# A nanobody against the strand and helix of a PKD domain-containing protein

An exposed β-strand offers a binder hydrogen bonds, but water already satisfies those groups, so pairing with them gains little unless the surrounding surfaces also fit. That was the problem at this site on a PKD domain-containing protein from Kineococcus, where a strand of small polar and aliphatic residues lay beside a charged helical segment and a proline-bearing loop.

Target sequence: MLLPVVTASDLRRLPLSGGLPAVQPGSGRVGINVPVNVYARAEPLTVSATVLGFPVRIRATPVSYTWDFGDGASLGPTRDPGAPYPRMRTTHTYARPGTYAVSLSTTYAGEYSVAGGEWLDIQGTVAVESSPVDLTALAATNVLVAP

Starting nanobody: AVQLQASGGGFVQPGGSLRLSCAASGFTSDNDIDGWFRQAPGKEREFVSAILRSDGSTYYADSVKGRFTISRDNSKNTVYLQMNSLRAEDTATYYCARARVYGGLVVFHYLYFSVWGQGTQVTVSS

Co-folded model of the target and the binder:
Amino acid sequence: MLLPVVTASDLRRLPLSGGLPAVQPGSGRVGINVPVNVYARAEPLTVSATVLGFPVRIRATPVSYTWDFGDGASLGPTRDPGAPYPRMRTTHTYARPGTYAVSLSTTYAGEYSVAGGEWLDIQGTVAVESSPVDLTALAATNVLVAP
Amino acid sequence: AVQLQASGGGFVQPGGSLRLSCAASGFTSDNDIDGWFRQAPGKEREFVSAILRSDGSTYYADSVKGRFTISRDNSKNTVYLQMNSLRAEDTATYYCARARVYGGLVVFHYLYFSVWGQGTQVTVSS
């Protein structure tokens, strides 16, 4: 009896997240030329499963992130998930007013164990796209200061 | 379209037993897997047990292994969960669910299951 092999195709069929992207400010509204902080909240996923009737455990780990800022700019692939304010490690600045769709591609590497055996690497990786997060860049606001 | 109906919940003392039923109406395929999940307030829906329709293989979460038994009656298109030696931590809303097997892979996670019944409450209290 040959044991099953878990493949990247199997990994793709797990309920993997696109990384749960977060943007700050949380309002989704920012001035042009003001940095927007972005970070990922993807976590490892371990599931019990069966492959061809064999009991398996599969774990998927986020290993890289690529941001699409919706204005033609991108960031990554990077291993850094970023961080919430005040440790803004991954930021982007919009030069023009508009509404932009920010999306995240999270790449997962996988391992599996058949019937409680040793953990084996899954060959290849899987990239999962997030739903976009809308962000509105606003023209600079003149503030009239009364004397 | 497949519809699932869970029943058999109730109040029971610790150490007691209950049998849940999941009646299915509509089309059923040998490529289907039937499962039971449960959800306590404030918690994520968790896997309890499953049975493959193709060969009758059964699967259990570690927390229920040895106490719960899943079974199927094809003549009634019904899946059962016999719950013995019930404990307070078994208190939850129980749901039956169905997934299609693709390429031999079935994941015991609620997001993998696409057809759901209404829940039935199980309360274990002294």
């Amino acid at each position: 009896m040959l044991l099953p092999v878990v493949t990247a195709s199997d990994l793709r069929r797990l309920p993997l997240s696109g990384g749960l992207p977060a943007v700050q400010p949380g309002s989704g509204r920012v001035g042009i030329n003001v940095p927007v902080n972005v970070y990922a909240r993807a976590e490892p996923l371990t599931v019990s499963a069966t492959v061809l009737g064999f009991p398996v455990r599969i774990r998927a780990t986020p290993v890289s992130y690529t941001w699409d800022f919706g204005d033609g700019a991108s960031l990554g692939p990077t291993r850094d998930p970023g961080a919430p304010y005040p440790r803004m490690r991954t930021t982007h600045t919009y030069a023009r007013p508009g509404t932009y769709a920010v999306s995240l591609s999270t790449t997962y590497a996988g391992e599996y164990s058949v019937a409680g055996g040793e953990w084996l690497d899954i060959q290849g990786t899987v990239a999962v796209e997030s739903s976009p997060v809308d962000l509105t860049a606003l023209a600079a606001t003149n503030v009239l200061v009364a004397p | 379209a497949v519809q699932l109906q869970a029943s058999g919940g109730g109040f029971v003392q610790p150490g007691g037993s209950l049998r849940l039923s999941c009646a299915a109406s509509g089309f059923t395929s040998d490529n289907d897997i039937d499962g039971w999940f449960r959800q306590a307030p404030g918690k994520e829906r968790e896997f309890v047990s499953a049975i493959l329709r193709s060969d009758g293989s059964t699967y259990y979460a570690d927390s229920v292994k040895g106490r719960f038994t899943i079974s199927r009656d094809n003549s009634k298109n019904t899946v059962y969960l016999q719950m013995n030696s019930l404990r307070a931590e078994d208190t939850a809303t129980y749901y039956c669910a169905r997934a299609r097997v693709y390429g031999g892979l079935v994941v015991f996670h609620y997001l993998y299951f696409s057809v759901w019944g209404q829940g039935t409450q199980v309360t274990v209290s002294s």

All structures were computed, and calculation rather than experiment decided whether a change strengthened binding, weakened it or left it alone. Residues are numbered sequentially along each chain, with no antibody numbering scheme.

In the starting model, the binder's CDR3 ran along the target strand. Its Gly104, Val106 and Phe108 made main-chain hydrogen bonds with target Leu52, Thr50 and Ser48, respectively, while neighbouring binder residues reached the helix at Asp10 and Arg13 and the loop at Leu14 and Pro15. Each round made substitutions in the template, meaning the best design so far, and was compared with it.

## The CDR3 face toward the helix

Round 1 combined Y59K with L105G, and the variant was predicted to bind worse. In the template, binder Tyr59 of CDR2 rested on target Thr50, and binder Leu105 lay against Asp10 and Arg13 of the helix. The variant could not be placed reliably, so its contacts were unknown. Glycine removes a side chain and loosens the backbone, while lysine replaces a ring with a flexible, charged chain; either could have been responsible.

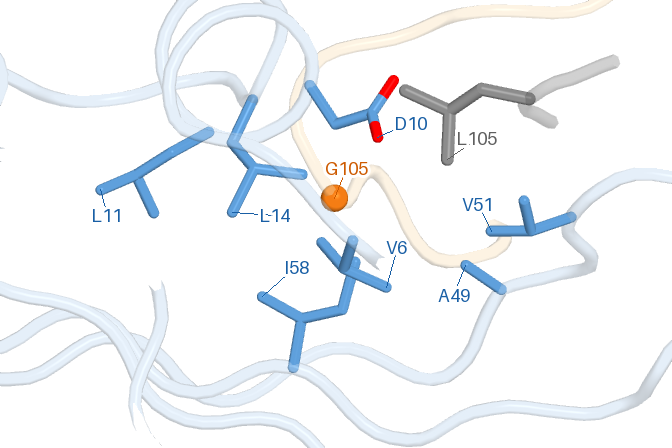
L105G overlaid on the template pose, with the old side chain in gray, the new residue in orange and target residues, including Asp10, Leu14 and Val51, in blue. In every panel, a dashed line is a polar contact in that particular model; a bond that most other predictions lack is treated as absent in the text.

V107M, alone in round 2, also lowered predicted binding. Binder Val107 had touched target Leu14 and Val47, bridging loop and strand, and no dependable complex emerged with methionine. Since both residues are hydrophobic, shape was the likelier issue: a short, β-branched side chain favors an extended backbone and may have fitted where a longer one did not.

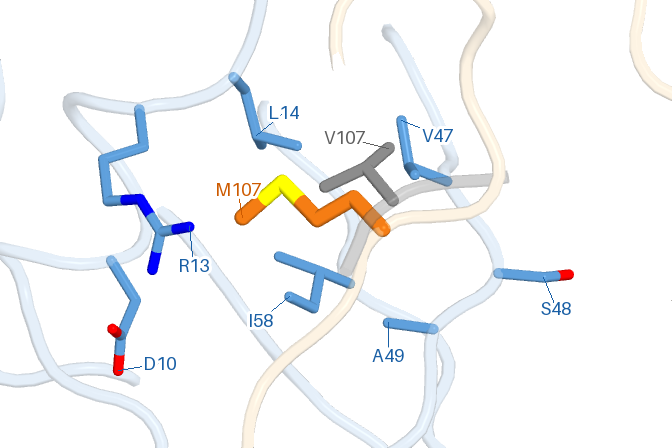
V107M among target residues including Leu14, Val47 and Ala49.

## The flanks of the paired strand and the supporting loops

With G104S and Y112M in round 3, the nanobody was predicted to bind better, and both substitutions entered the template. Binder Ser104 kept the main-chain bond to target Leu52 and now also nestled against that residue. Binder Tyr112 had only grazed target Arg13, whereas Met112 settled on Pro15. These gains apparently outweighed the loss of packing between binder Val106 and target Thr50, though neither substitution could be credited separately.

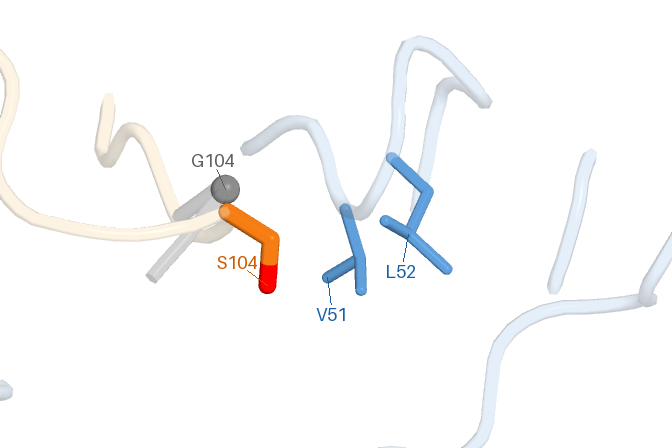
G104S beside target Val51 and Leu52.

Round 4 introduced I33V and F113Y, which improved predicted binding and were carried forward. Neither binder position, 33 in CDR1 or 113 in CDR3, had a persistent contact with the target before or after. The contacts therefore did not explain the gain, although an effect on how the binding loop was supported is conceivable.

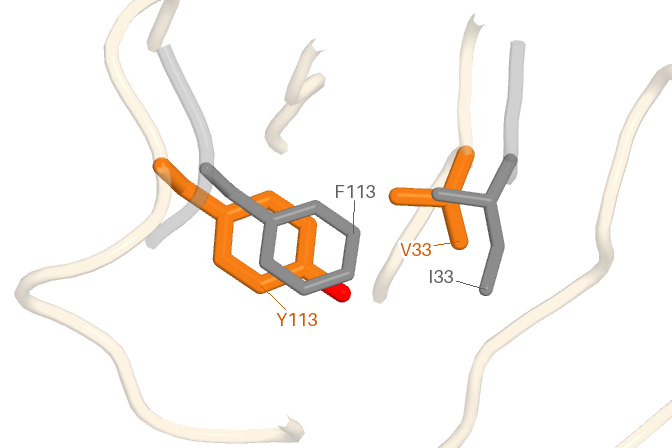
I33V and F113Y in the binder, with no target residue near enough to be drawn.

## The central strand pairing

The S104L and V106L variant of round 5 was predicted to bind far worse. Binder Ser104 and Val106 had supplied main-chain bonds to target Leu52 and Thr50, and with two leucines the model found no convincing arrangement. Leucine can make the same backbone bonds, so the cost presumably came from added bulk at either position or from losing β-branching at 106.

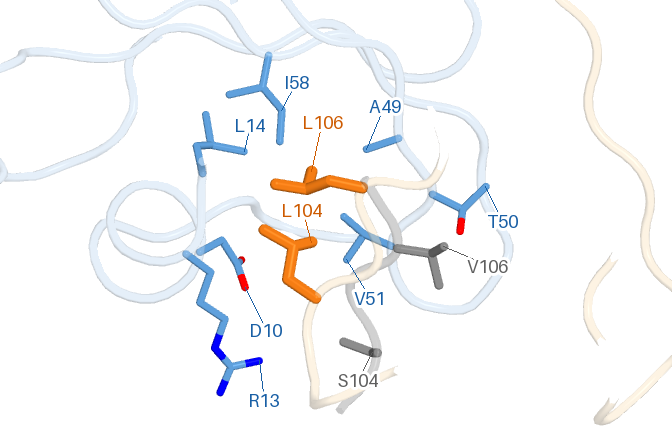
S104L and V106L overlaid on the template pose, near target Ala49, Thr50 and Val51.

Round 6 paired L105Y with F108Y, and predicted binding fell steeply. Binder Leu105 had leaned on target Asp10 and Arg13, while the ring of binder Phe108 covered Ser48, Ala49 and Thr50 of the strand. No trustworthy pose remained to inspect. Tyrosine is longer and more rigid than leucine, and relative to phenylalanine it adds a hydroxyl that needs a partner, so either site may have resisted it.

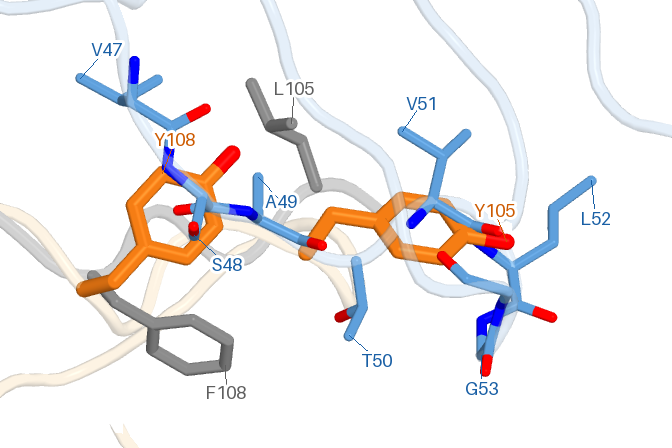
L105Y and F108Y overlaid on the template pose, along target Val47 to Phe54.

In round 7, the single substitution V106A gave a design predicted to bind much worse. The template's Val106 was joined to target Thr50 through its backbone, a bond alanine could in principle keep, yet the variant had no well-defined placement. Valine favors strand geometry much more than alanine does, which suggests that this side chain helped hold the main chain in shape for pairing.

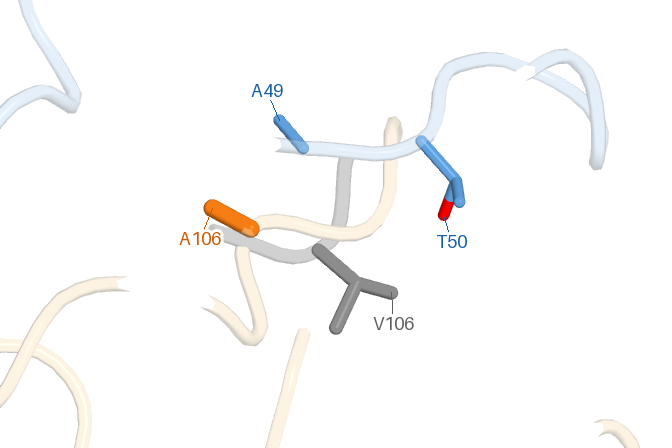
V106A overlaid on the template pose, opposite target Ala49 and Thr50.

Y59N and F108M followed in round 8, with a large loss in predicted binding. Here the new contacts could be examined. Binder Met108 preserved the main-chain bond and packing with target Ser48 but no longer covered Ala49 and Thr50. Binder Asn59 merely brushed those two residues, where tyrosine had sat against Thr50. Both substitutions took an aromatic ring off the same patch, so a backbone bond was probably not enough without a broad surface over these small residues.

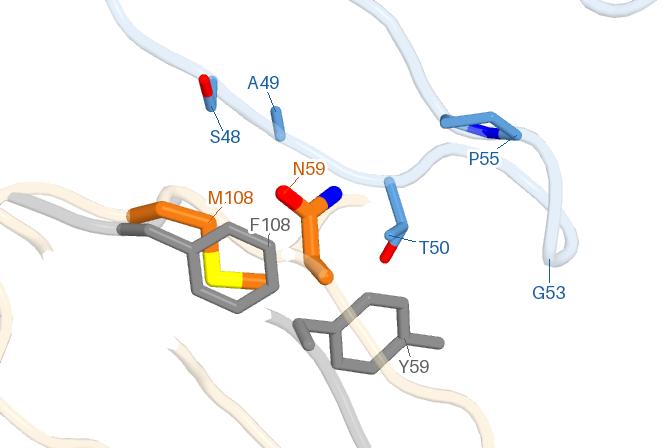
F108M and Y59N around target Ser48, Ala49 and Thr50.

Round 9 tested H109L, and the result was predicted to bind far worse. In this template, binder His109 contacted target Pro15 and Val47; with leucine, the complex became too uncertain to interpret. Nonpolar neighbours evidently did not guarantee that a more hydrophobic residue would suit. The flat shape or the polar nitrogens of the imidazole may have mattered.

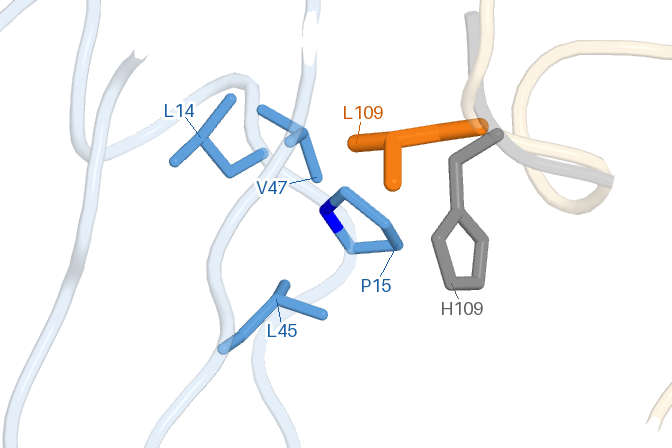
H109L overlaid on the template pose, near target Leu14, Pro15, Leu45 and Val47.

## The edges at target Leu52 and Arg13

S104N and V106I, in round 10, left predicted binding about the same, and the template was retained. Binder Asn104 reproduced serine's backbone bond and packing with target Leu52, and binder Ile106 kept the bond to target Thr50. Isoleucine is β-branched like valine, so its acceptance fitted the idea that position 106 served to keep the chain extended.

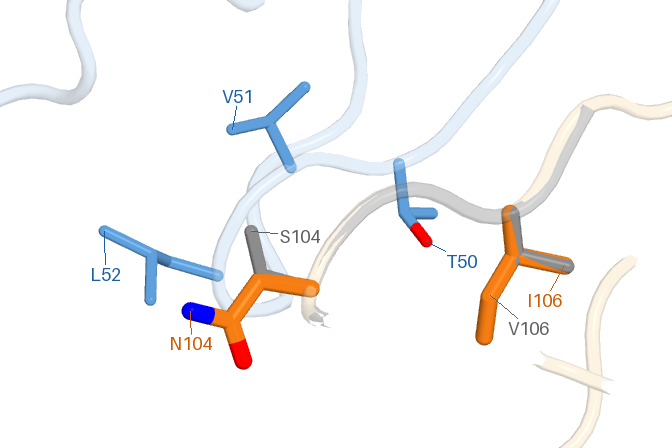
S104N and V106I alongside target Thr50, Val51 and Leu52.

Round 11 brought S104T and M112Y; this variant was predicted to bind better and became the template. Binder Thr104 still lay against target Leu52, with a hydrogen bond to its backbone in place of the earlier main-chain pairing. The restored binder Tyr112 rested on target Arg13, whereas methionine had been on Pro15. Elsewhere, binder Tyr102 gained packing against Arg13, and binder His109 lost its contact with Pro15. Fuller coverage of the arginine may have helped, as may the threonine, but the round did not separate them.

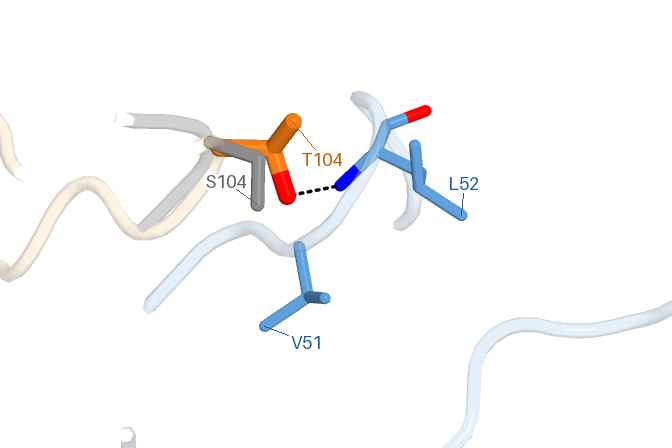
S104T next to target Val51 and Leu52.

Y112W was the only substitution in round 12, and it raised predicted binding, so it was kept. Where tyrosine had lain against target Arg13, binder Trp112 formed a hydrogen bond to that residue's backbone. The indole carries an NH donor on a large, rigid ring, and carbonyls near the end of a helix are often free to accept one. That is a plausible reason for a gain that could be assigned to this position alone.

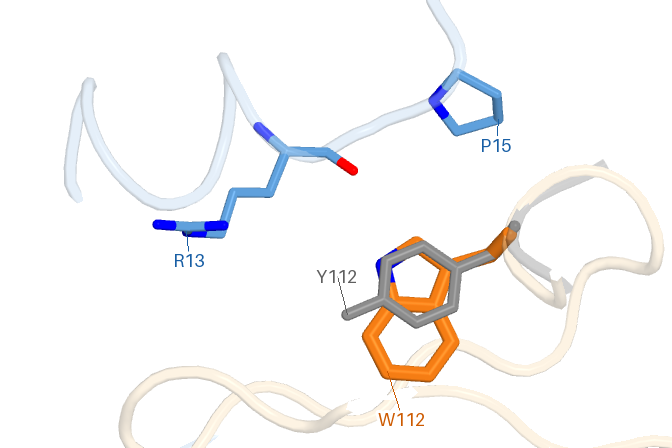
Y112W with target Arg13 and Pro15.

## Between the helix and the strand

Round 13 combined L105Y and F108Q, giving a variant predicted to bind much worse. The template had binder Leu105 against the target helix and Phe108 across the strand, and neither contact could be assessed in the poorly defined new complex. Glutamine would offer far less nonpolar cover than phenylalanine. As in round 6, however, Tyr105 came with a change at 108, so its own effect stayed unresolved.

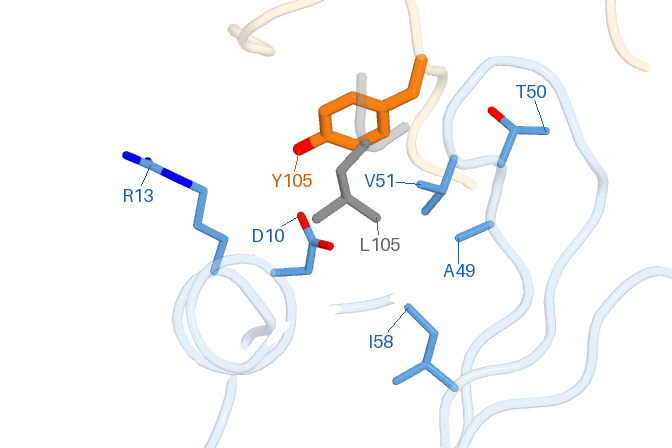
L105Y overlaid on the template pose, near target Asp10, Arg13, Val51 and Ile58.

For T104V with V106Y, in round 14, the prediction was far weaker binding. Binder Thr104 and Val106 had been hydrogen-bonded to target Leu52 and Thr50, and the variant found no secure seat. Valine resembles threonine in shape but lacks its hydroxyl, while tyrosine put a large ring where only β-branched residues had been tolerated. Either might have disturbed the pairing.

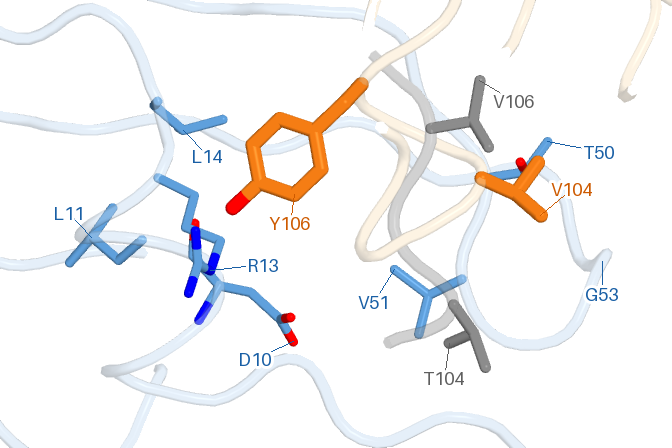
V106Y and T104V overlaid on the template pose, with target Arg13, Thr50 and Val51 among the residues drawn.

Round 15 made Y102E and V106H, and this design too was predicted to bind far worse. Binder Tyr102 had lain against target Arg13, with binder Val106 paired to Thr50 on the strand. A glutamate near arginine might suggest a salt bridge, but there was no credible pose to support one. Exposed ion pairs often gain little, and target Asp10 could have repelled the new charge. The histidine at 106 was an equally possible cause.

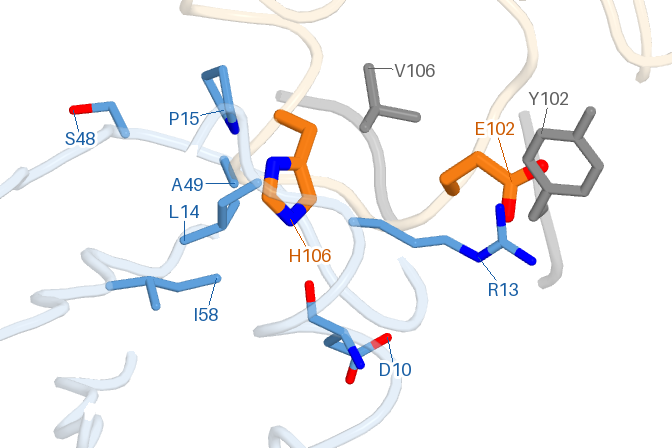
V106H and Y102E overlaid on the template pose, near target Asp10, Arg13, Ser48 and Ala49.

Y102E returned with V106Y in round 16, and predicted binding again dropped sharply. The same template contacts with target Arg13 and Thr50 were at stake, and the variant's placement was again uncertain. Because glutamate was only tried alongside a change at the sensitive binder position 106, these rounds did not establish that Tyr102 was indispensable.

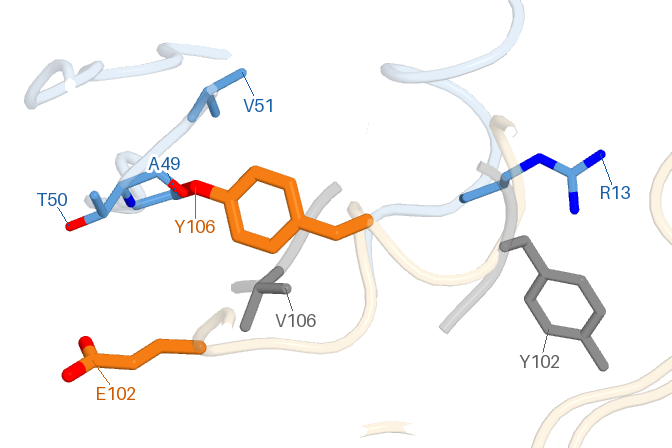
V106Y and Y102E with target Arg13, Ala49, Thr50 and Val51.

## The loop around target Pro15

The round 17 variant, F108N with L111R, was predicted to bind much worse. Binder Phe108 had spanned target Ser48 to Thr50, and binder Leu111 had covered target Pro15. No reliable new contacts could be read. Both substitutions put polar groups where hydrocarbon had met the target, and a proline ring offers a charged group little in return for the water it sheds, so both may have contributed.

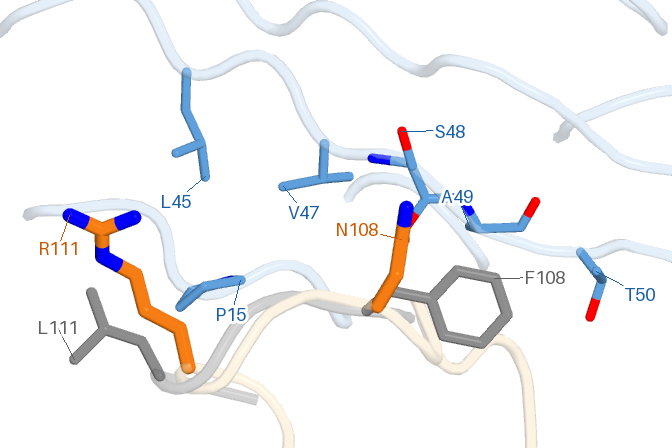
F108N and L111R overlaid on the template pose, near target Pro15, Leu45 and Val47 to Thr50.

Round 18 joined L111E to W112L, with a large fall in predicted binding. In the template, binder Leu111 touched target Pro15 and binder Trp112 bonded to the backbone of target Arg13; the variant could not be positioned with any certainty. Glutamate would bring a charge to a nonpolar contact, and a leucine side chain has no donor to replace the indole NH. Their shares of the loss were unknown.

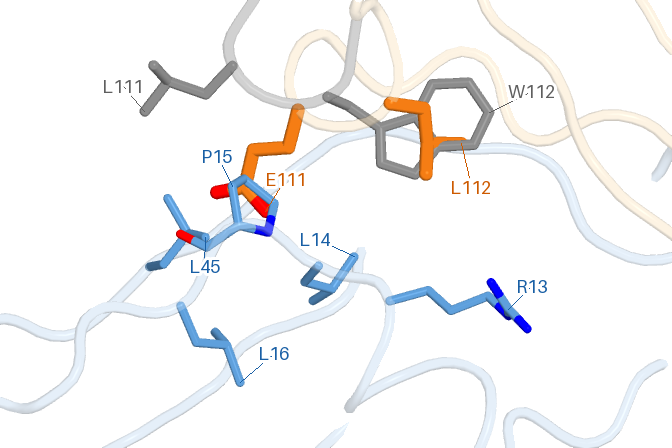
W112L and L111E overlaid on the template pose, beside target Arg13 to Leu16 and Leu45.

## The interface as a whole

The best design of the series was the template from round 12: AVQLQASGGGFVQPGGSLRLSCAASGFTSDNDVDGWFRQAPGKEREFVSAILRSDGSTYYADSVKGRFTISRDNSKNTVYLQMNSLRAEDTATYYCARARVYGTLVVFHYLWYSVWGQGTQVTVSS

It differed from the start by I33V, G104T, Y112W and F113Y and was predicted to bind far better, with a confidently modelled interface.

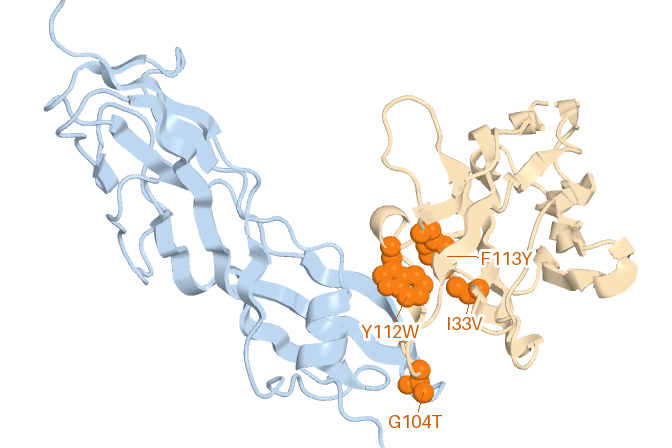
The whole final complex, with the target in pale blue, the binder in pale orange and the side chains that differ from the start as orange spheres.

The predictions favored an extended CDR3 whose residues 106 and 108 paired with the backbone of target Thr50 and Ser48. Binder position 106 suited a β-branched residue, valine or isoleucine. Aromatic cover from binder Phe108 and Tyr59 appeared to suit the strand's small side chains, although neither was changed alone. On the other face, the preferred binder had Leu105 against the helix, a compact Val107 and His109 at target Val47, and Leu111 over target Pro15.

The edges allowed more variation. At binder position 104, the predictions accepted small polar residues against target Leu52, with threonine in the best design. Around target Arg13 they favored tryptophan at binder position 112, bonded to the backbone, with Tyr102 packed alongside. The clearest things to avoid were alanine at 106, methionine at 107 and leucine at 109, each of which lowered predicted binding by itself. The paired substitutions argued more tentatively against rings at 105 or 106, any of the tested replacements for Phe108, and charge at 111.